The target is TsaE from a Phycisphaerae bacterium, a member of the protein family that helps bacteria make the t6A modification on tRNA. The sequence used may be a single domain of it.

Target sequence: MNHILESDSERATFELGERLARALASGDVVLLEGELGAGKTSLVRGLASGLGIDHREISSPTFTIVHEHEFPGGTLYHIDAYRLSGVEELETIAWDAIVDDPQGIVVCEWPQRIAAAVGDGTIRMLLRHVGPQQRDIEVRSSEDDSDRFEAVLGG

The binder is a 93-residue minibinder.

Starting design: SFVAEQKQKVKEFSEVYAAVTKRMEAVRADPNPSTERLEALLADAEAAAEQAKGLNEAMKGNPELLANWKLALKERYKTYDYIRELKWLLAQR

Predicted structure:
């Protein structure tokens, strides 16, 4: 199932993230795709804020690949896979254990680096430039998960 | 009991992790750490990561150990961050 959301600013992207967070549940793995400057960090800050995390905790990683953020419902694992060369390096971030956290939500930036390891039941959020300040956010989920996103995005 | 044993192992591992962390802080403060110092720390960090992985495997799926499992998991992937930094420093030689 696909939902396409329009954003005309960093603030709008952040607010869409806050709305999308209401559809997230423990165990979800969100694959966040998009070119540099497409607004991925603003979207993650919005998602974090919607979960009850101070969005100012969200920053771009360097040698740190996994950033954890506690919230009342569990742990947000913010992962930037940019520096990973492929699925063979997933051991070096404990991916297998992170995705098994029964109280975890995973948000992974640059998931192309590990695409072969991710399953069909993941949520994909693709950010695209459609104008100088305009972005599309395409949300793809399984049919089983689609109702959650329709409920928070409907209108 | 098994649960008490695992909790003690996690406590002991957190001491191992704290020692690695303290050594990483010293490396970061040193403008020119020796190759020998970096290699020794890397070997110890790699051993620590394997120990944490074993703890995660032993405690998997046991709700009485969920908090301990999460602590070992956090210390595991933080140790991998140290390993990446040490490998980068060694590659600059």
């Amino acid at each position: 199932m696909n939902h396409i959301l329009e954003s005309d600013s960093e603030r709008a992207t952040f607010e869409l993230g806050e709305r999308l967070a209401r559809a997230l549940a423990s165990g979800d793995v969100v694959l966040l795709e998009g070119e540099l400057g497409a607004g991925k960090t603003s979207l993650v800050r919005g998602l974090a804020s919607g979960l009850g995390i101070d969005h100012r905790e969200i920053s771009s990683p360097t040698f740190t690949i996994v950033h954890e953020h506690e919230f009342p419902g569990g742990t947000l694992y913010h992962i930037d896979a940019y520096r990973l060369s492929g699925v063979e390096e997933l051991e070096t971030i404990a991916w297998d254990a992170i995705v098994d956290d029964p109280q975890g939500i995973v948000v992974c930036e640059w998931p192309q680096r590990i695409a072969a390891a991710v399953g069909d039941g993941t949520i994909r959020m693709l950010l695209r430039h459609v104008g100088p300040q305009q972005r599309d956010i395409e949300v793809r989920s399984s049919e089983d998960d689609s109702d959650r996103f329709e409920a928070v995005l409907g209108g | 009991s098994f649960v008490a044993e695992q909790k003690q192992k996690v406590k002991e591992f957190s001491e191992v992790y704290a020692a690695v962390t303290k050594r990483m802080e010293a490396v970061r403060a040193d403008p020119n750490p020796s190759t020998e110092r970096l290699e020794a720390l890397l070997a110890d960090a790699e051993a620590a990561a394997e120990q944490a992985k074993g703890l995660n495997e032993a405690m998997k799926g046991n709700p009485e150990l969920l908090a301990n499992w999460k602590l070992a998991l956090k210390e595991r992937y933080k140790t991998y961050d140290y390993i990446r930094e040490l490998k980068w420093l060694l590659a600059q030689r």

Every structure described here is a model, and every verdict on binding is a computed prediction, not a measurement.

The starting design laid its third helix along the target, with helix 2 and the loop after it adding contacts at one edge. The target's side of the site was mixed. One helix offered acidic residues (E91, D96, D100) beside small or nonpolar ones (I93, A97, I98). Neighbouring strands supplied V66, E68, T75 and Y77, and loops supplied F63 to I65 and D101 to Q103. On binder helix 3, K70 reached T75, D101 and Q103, while W69 and L73 lay against A97. Binder Y77 sat over V66, E68, I98 and the target's own Y77. Y80 covered E91 to A94, and R76 paired with E91 and D96. From helix 2, K53 paired with E91; from the loop, K60 paired with D100.

The first variant carried K70P and Y77H, both on helix 3. It was predicted to bind worse than the starting design, which stayed the current lead. K70 had hydrogen-bonded to T75 and Q103 and formed a salt bridge with D101; P70 kept no steady contact. H77 held most of the old tyrosine's contacts and added the backbone of I93. The likeliest reason is that proline has no charge to offer D101, though the two mutations were not separated.

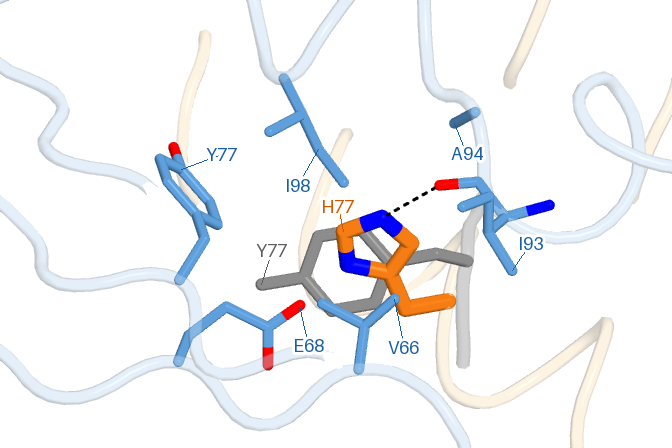
Close-up of Y77H, with the old side chain in gray, the new one in orange and the target's V66, E68, Y77, I93, A94 and I98 in blue. Each close-up shows one of several predicted models, with close polar atoms joined by dashes; a bond that most other predictions lack is treated as absent in the text.

Next came K60H in the loop together with Y77N on helix 3. Predicted affinity decreased, and the current lead was unchanged. K60 had made a salt bridge with D100, which H60 only grazed. The tyrosine's broad contact with V66, E68, I98 and the target's Y77 shrank to V66 and I93, plus a hydrogen bond to the I93 backbone. Asparagine is much smaller than tyrosine, so lost coverage probably contributed alongside the lost charge pair.

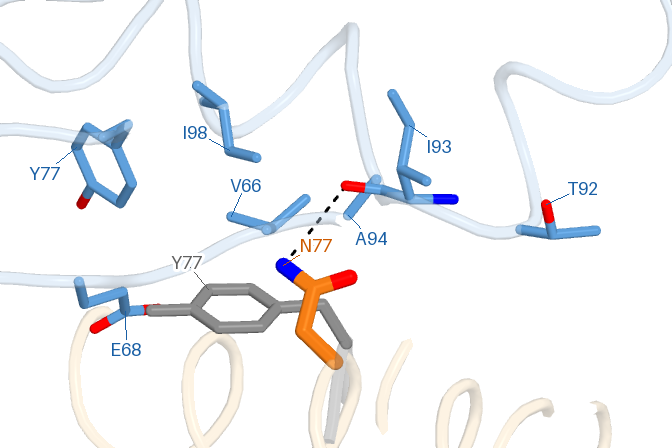
Close-up of Y77N beside the target's V66, E68, Y77, T92, I93, A94 and I98.

The following variant paired K70R with Y77R. The modelled interface improved by a large margin, and both arginines were carried forward in the new current lead. R70 kept every contact of the lysine and also lay against Q103. R77 gave up the target's Y77 but stayed against V66, E68 and I98, while gaining a salt bridge with E68 and a hydrogen bond to the V66 backbone. K74 lost its own salt bridge with E68 in the process. A positive charge opposite E68 is a plausible source of the gain, but the pair was tested together, so its shares are unknown.

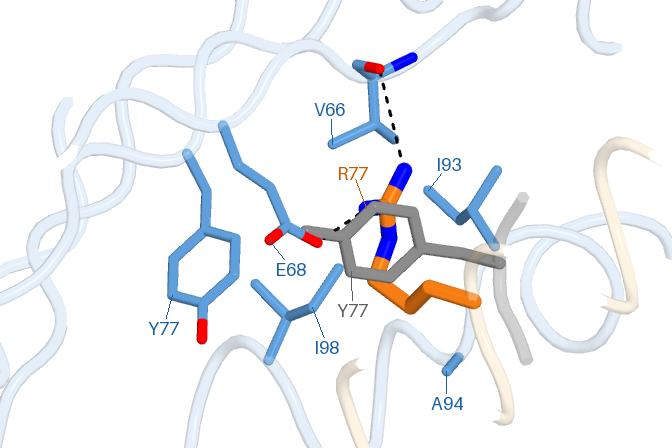
Close-up of Y77R with the target's V66, E68, Y77, I93, A94 and I98.

R76L and Y80W, one helical turn apart on helix 3, were then combined. This variant was far less likely to bind, by the model, and the lead stood. R76 had paired with both E91 and D96 and rested on A94; L76 merely brushed A94. W80 touched only T92, where Y80 had spanned E91 to A94 and hydrogen-bonded to E91. Leucine cannot pair with acids, so the lost charge contacts may explain much of the drop, though the shift at position 80 came with it.

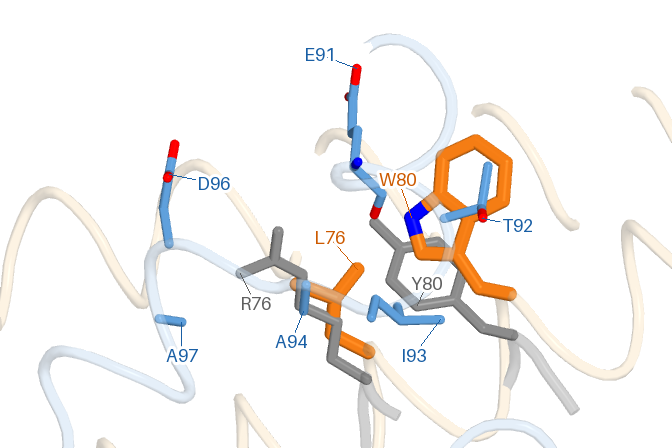
Close-up of R76L and Y80W, with the target's E91, T92, I93, A94, D96 and A97.

L73Y was tried with E85V. The double variant was predicted to bind worse and was not kept. On paper Y73 gained: the leucine had touched only A97, whereas the tyrosine reached E68, Y77, A94, A97 and I98 of the target and hydrogen-bonded to E68. Meanwhile, R77 lost its packing against E68 and I98. The bulkier ring may have crowded that arginine. Position 85 had no steady contact before or after, so the contacts say nothing about E85V.

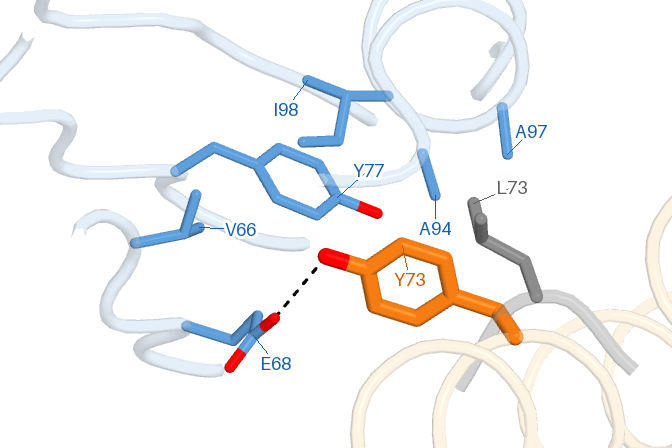
Close-up of L73Y near the target's V66, E68, Y77, A94, A97 and I98.

K60R in the loop and R84K near the end of helix 3 swapped one basic residue for another at each site. The prediction barely moved, and the current lead was retained without either change. R60 kept the salt bridge with D100. K84 kept its hydrogen bond to the T92 backbone but lost the one to T64 and the contact with I65, touching T92 instead. Preserved charge at both positions fits the flat result, though two small opposing effects could also have cancelled.

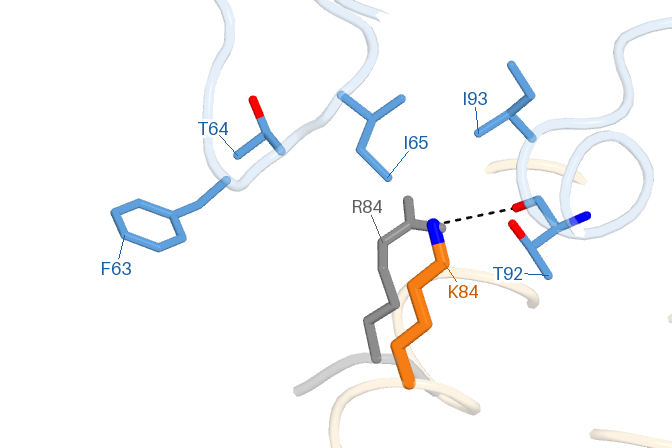
Close-up of R84K with the target's F63, T64, I65, T92 and I93.

Y80W returned, this time with R93Q in the loop at the binder's end. Predicted affinity increased, and both mutations entered the current lead. W80 held its hydrogen bond to the E91 backbone and lay against E91 and T92, giving up the tyrosine's contacts with I93 and A94 and its second hydrogen bond to E91. Neither R93 nor Q93 steadily touched the target. Tryptophan's larger aromatic surface may have helped, but fewer contacts were listed than before, so the gain is not fully explained. With R76 intact, W80 was evidently tolerated, which makes R76L the likelier culprit in the earlier failure.

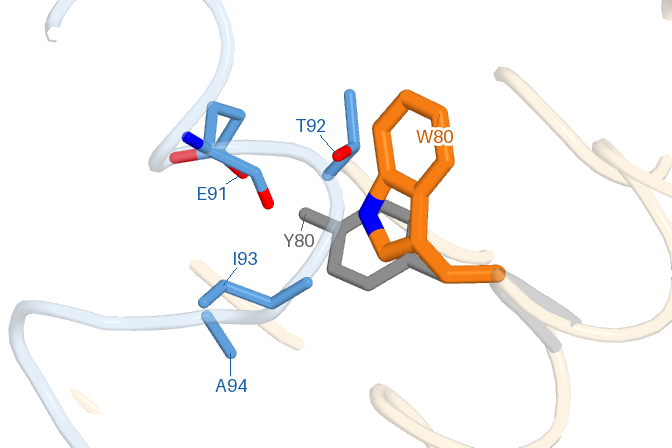
Close-up of Y80W beside the target's E91, T92, I93 and A94.

A variant with N56L on helix 2 and W80N on helix 3 followed. It was predicted to impair binding, so W80 and N56 remained. L56 grazed A97 just as N56 had. N80 hydrogen-bonded to the backbones of both E91 and T92 but lost the tryptophan's contact with the rest of E91. The small polar side chain covers less surface, which probably outweighed the extra hydrogen bond.

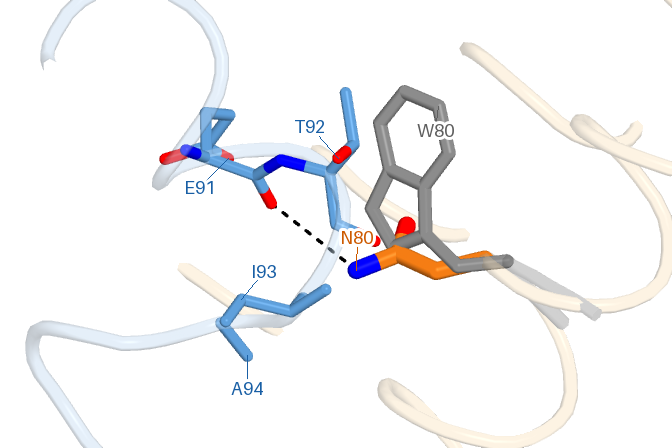
Close-up of W80N with the target's E91, T92, I93 and A94.

R70K and W80Y put the starting residues back at two positions. The modelled interface deteriorated sharply, and the lead held. K70 kept its salt bridge with D101 and its hydrogen bond to T75, but lost Q103. Y80 recovered its wider contacts with E91, T92, I93 and A94. Since position 80 gained contacts, the loss at Q103 is the more visible cost; lysine has fewer hydrogen-bonding groups than arginine. The size of the drop still exceeds what these contacts readily explain.

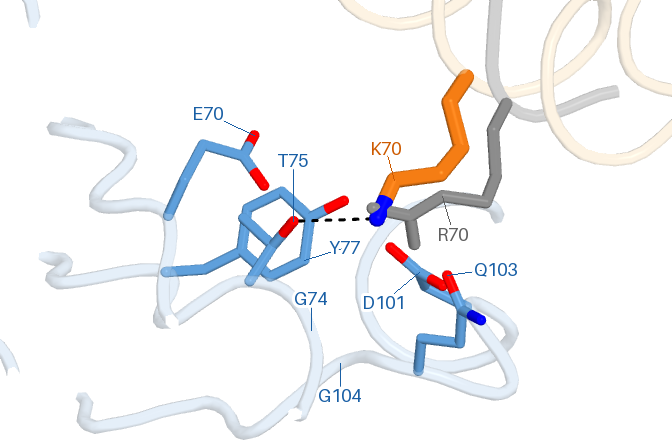
Close-up of R70K among the target's E70, G74, T75, Y77, D101, Q103 and G104.

R70N was then paired with W80H. This variant was less likely to bind, according to the model, and neither change was adopted. N70 lost the salt bridge and both hydrogen bonds, leaving only a faint touch on D101. H80 kept the same listed contacts as tryptophan, with E91 and T92. Asparagine is short and uncharged, so the weakening at position 70 is the clearer suspect, without clearing H80.

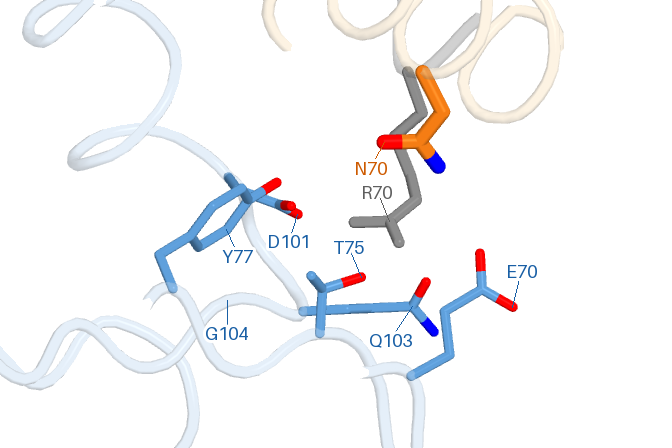
Close-up of R70N near the target's E70, T75, Y77, D101, Q103 and G104.

R77I and W80L made two helix 3 positions nonpolar. Binding was predicted to be worse, and the current lead kept R77 and W80. I77 still lay against V66, E68 and I98, and added the target's Y77, but the salt bridge with E68 was gone. L80 exchanged the E91 contacts for I93 and A94 while staying on T92. R76 also lost its pairing with E91. An uncharged side chain facing E68 is the probable weakness, although L80 was tested only alongside it here.

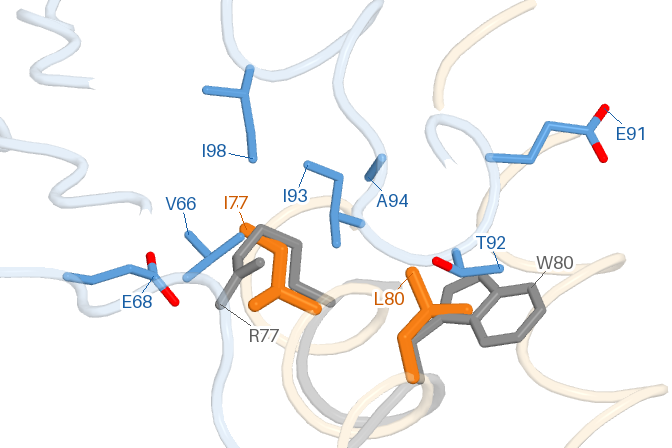
Close-up of R77I and W80L with the target's V66, E68, E91, T92, I93, A94 and I98.

K74G and R77K were combined next. Predicted affinity decreased by a large margin; the lead was not replaced. K74 had been only lightly against E68, and G74 made no steady contact. K77 preserved the salt bridge with E68 and the contact with I98 but lost V66. Glycine also tends to loosen a helix, which may have mattered here, since L66 and R70 both drew away from Q103. The variant does not show which mutation did the damage.

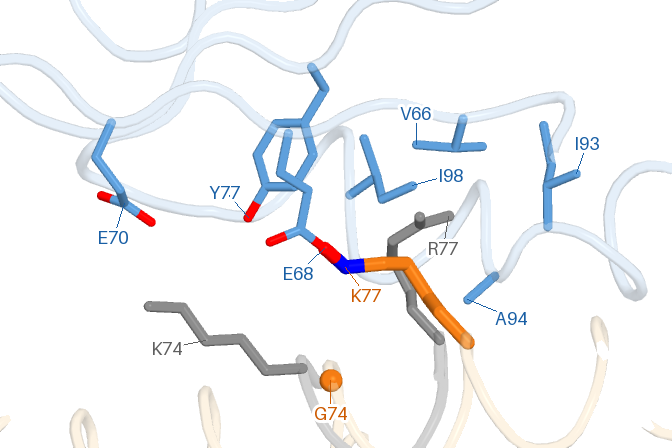
Close-up of R77K and K74G beside the target's V66, E68, E70, Y77, I93, A94 and I98.

N56L appeared again, now with D81N on helix 3. The variant was predicted to bind far worse and was set aside. Neither mutated residue changed its own contacts much: position 56 still skimmed A97, and position 81 still skimmed T64. Elsewhere, R76 lost its salt bridge with D96 and W80 lost its contact with E91. Those losses agree with the direction of the result, but nothing in the contacts shows why these two mutations would cause them.

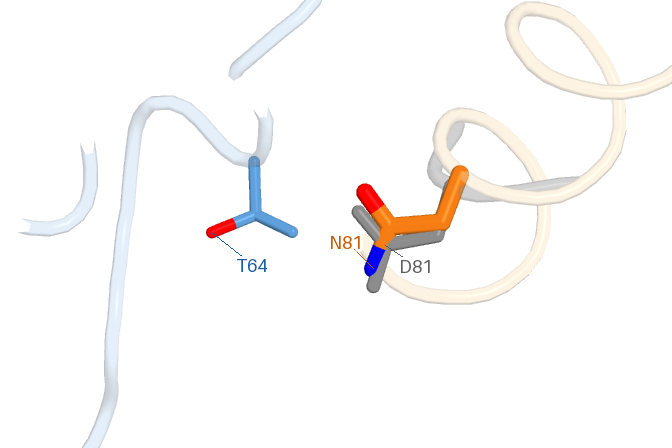
Close-up of D81N with the target's T64.

E50K on helix 2 was joined to a second test of R77I. The modelled interface again deteriorated, and R77 stayed. Position 50 had no steady contact with either residue. I77 lay against V66, I98 and the target's Y77, losing E68 altogether, while L73 picked up I98. As before, the missing charge opposite E68 is a reasonable explanation, and this time W80 was present throughout.

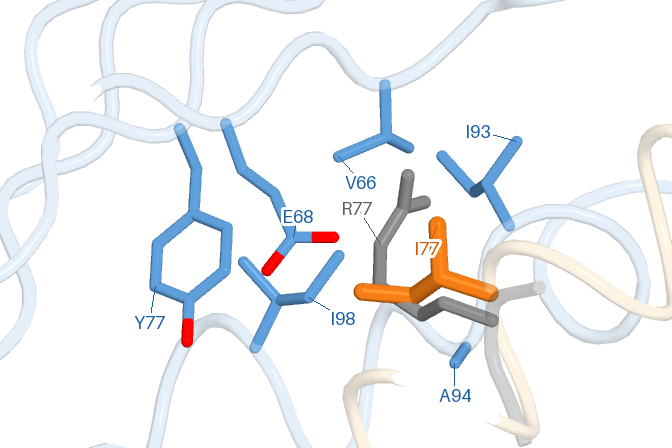
Close-up of R77I with the target's V66, E68, Y77, I93, A94 and I98.

R70K with R77Y undid both arginine mutations while leaving W80 and Q93 in place. The model put this variant far below the current lead, which was kept. K70 retained the salt bridge with D101 and the hydrogen bonds to T75 and Q103, losing only its packing against Q103. Y77 touched V66, E68, I93, I98 and the target's Y77, with a hydrogen bond to E68 in place of the salt bridge. K74 regained its own salt bridge with E68. More contacts did not mean a better prediction; the arginine pair appears to matter as a pair, with either aromatic or tryptophan-bearing neighbours at position 80.

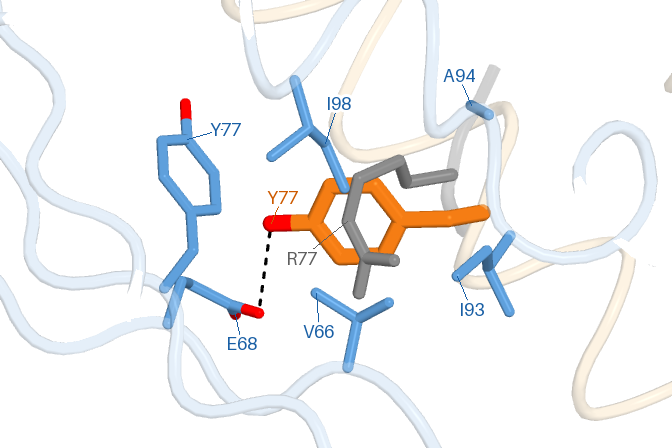
Close-up of R77Y near the target's V66, E68, Y77, I93, A94 and I98.

R77Q and R84K came together. Binding was predicted to be much worse, leaving the lead as it was. Q77 kept none of the arginine's contacts and made only a hydrogen bond to the I93 backbone. K84 fell back to light touches on I65 and T92, losing F63 and the hydrogen bonds to the T64 and T92 backbones. Glutamine is neutral and cannot replace the charge pairing with E68. Because R84K had been nearly neutral beside K60R, R77Q is the stronger suspect.

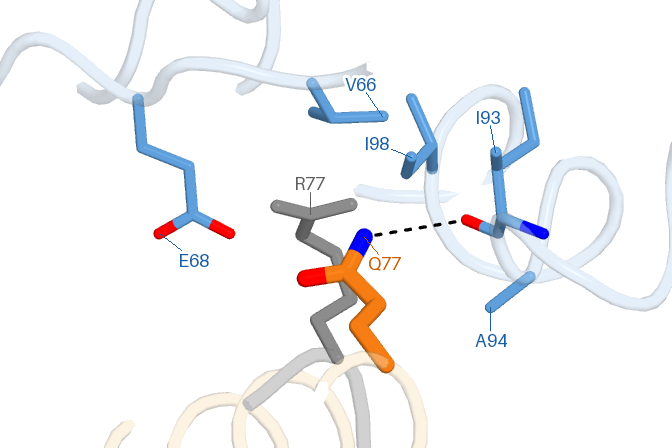
Close-up of R77Q with the target's V66, E68, I93, A94 and I98.

R70H and L73M altered two neighbouring contact points on helix 3. The variant was predicted to bind worse, and neither mutation was carried on. H70 still touched and hydrogen-bonded to D101, but lost the salt bridge there and the hydrogen bonds to T75 and Q103. M73 kept A97 and added the target's Y77. Histidine is shorter than arginine and often uncharged, so its poorer reach is a likely cause.

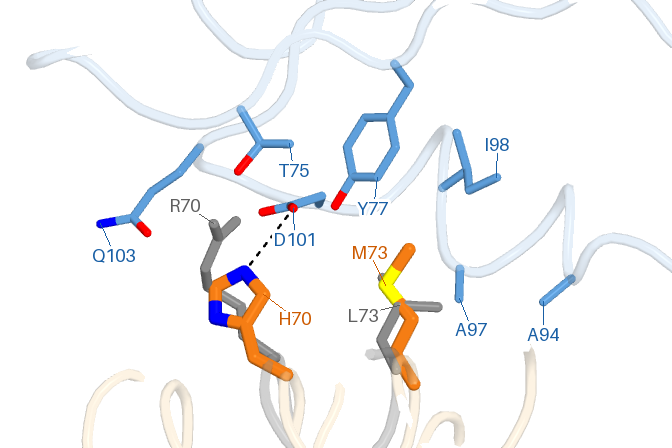
Close-up of R70H and L73M with the target's T75, Y77, A94, A97, I98, D101 and Q103.

W69F was tested with W80L, shrinking two large aromatics on helix 3. Predicted affinity increased, and both mutations were carried into the current lead. F69 kept A97 and D101 and added D100. L80 gave up the hydrogen bond to the E91 backbone but rested on T92, I93 and A94, as it had beside I77. On helix 2, N56 settled against A97, while E50 and E57 came near the like-charged E91 and D96, which should not help. Leucine's nonpolar side chain suits I93 and A94, a plausible part of the gain, but W69F was never tried alone.

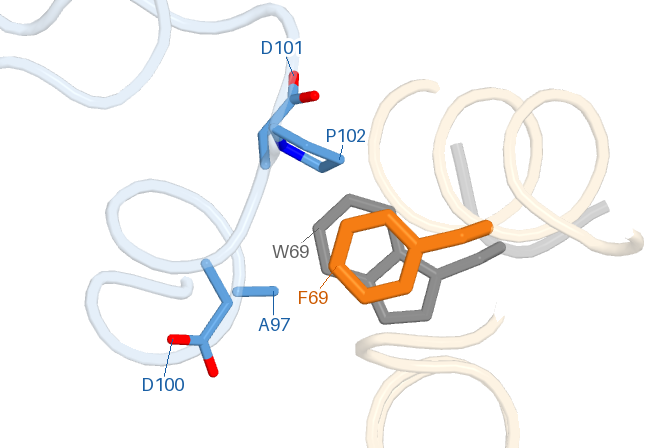
Close-up of W69F with the target's A97, D100, D101 and P102.

That variant was the overall best, predicted to bind far better than the starting design. It differs from the start by W69F, K70R, Y77R, Y80L and R93Q.

Final design: SFVAEQKQKVKEFSEVYAAVTKRMEAVRADPNPSTERLEALLADAEAAAEQAKGLNEAMKGNPELLANFRLALKERRKTLDYIRELKWLLAQQ

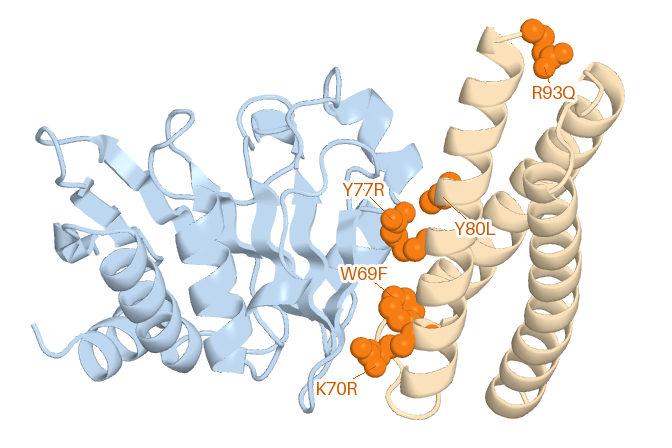
The whole final complex, with the target in pale blue, the binder in pale orange and the side chains that differ from the start as orange spheres.

Taken together, the predictions favor a helix that sets positive charge against the target's acids and small nonpolar or aromatic surface between them. Position 77 carries the clearest lesson: arginine, opposite E68 and beside V66 and I98, was preferred over every alternative tried, including tyrosine, histidine, asparagine, isoleucine, glutamine and lysine, though always with a second mutation present. Position 70 favors arginine, which reaches T75, D101 and Q103 together; proline, asparagine and histidine lost much of that, and returning to lysine also came with worse predictions. Position 76 probably needs its arginine for D96, and position 60 a basic residue for D100.

Position 80 depends on its surroundings. Tryptophan was favored over tyrosine, and leucine did well with F69 but not with I77, while asparagine and histidine came with losses. At 69, phenylalanine is promising but not isolated. Leucine at 73 is the safer choice, since tyrosine and methionine both added contacts without a better prediction. What to avoid is neutral side chains facing E68 or D101, glycine at 74 until it is tested alone, and more acid near E91 and D96. A longer list of contacts is not, by itself, a reason to expect tighter binding.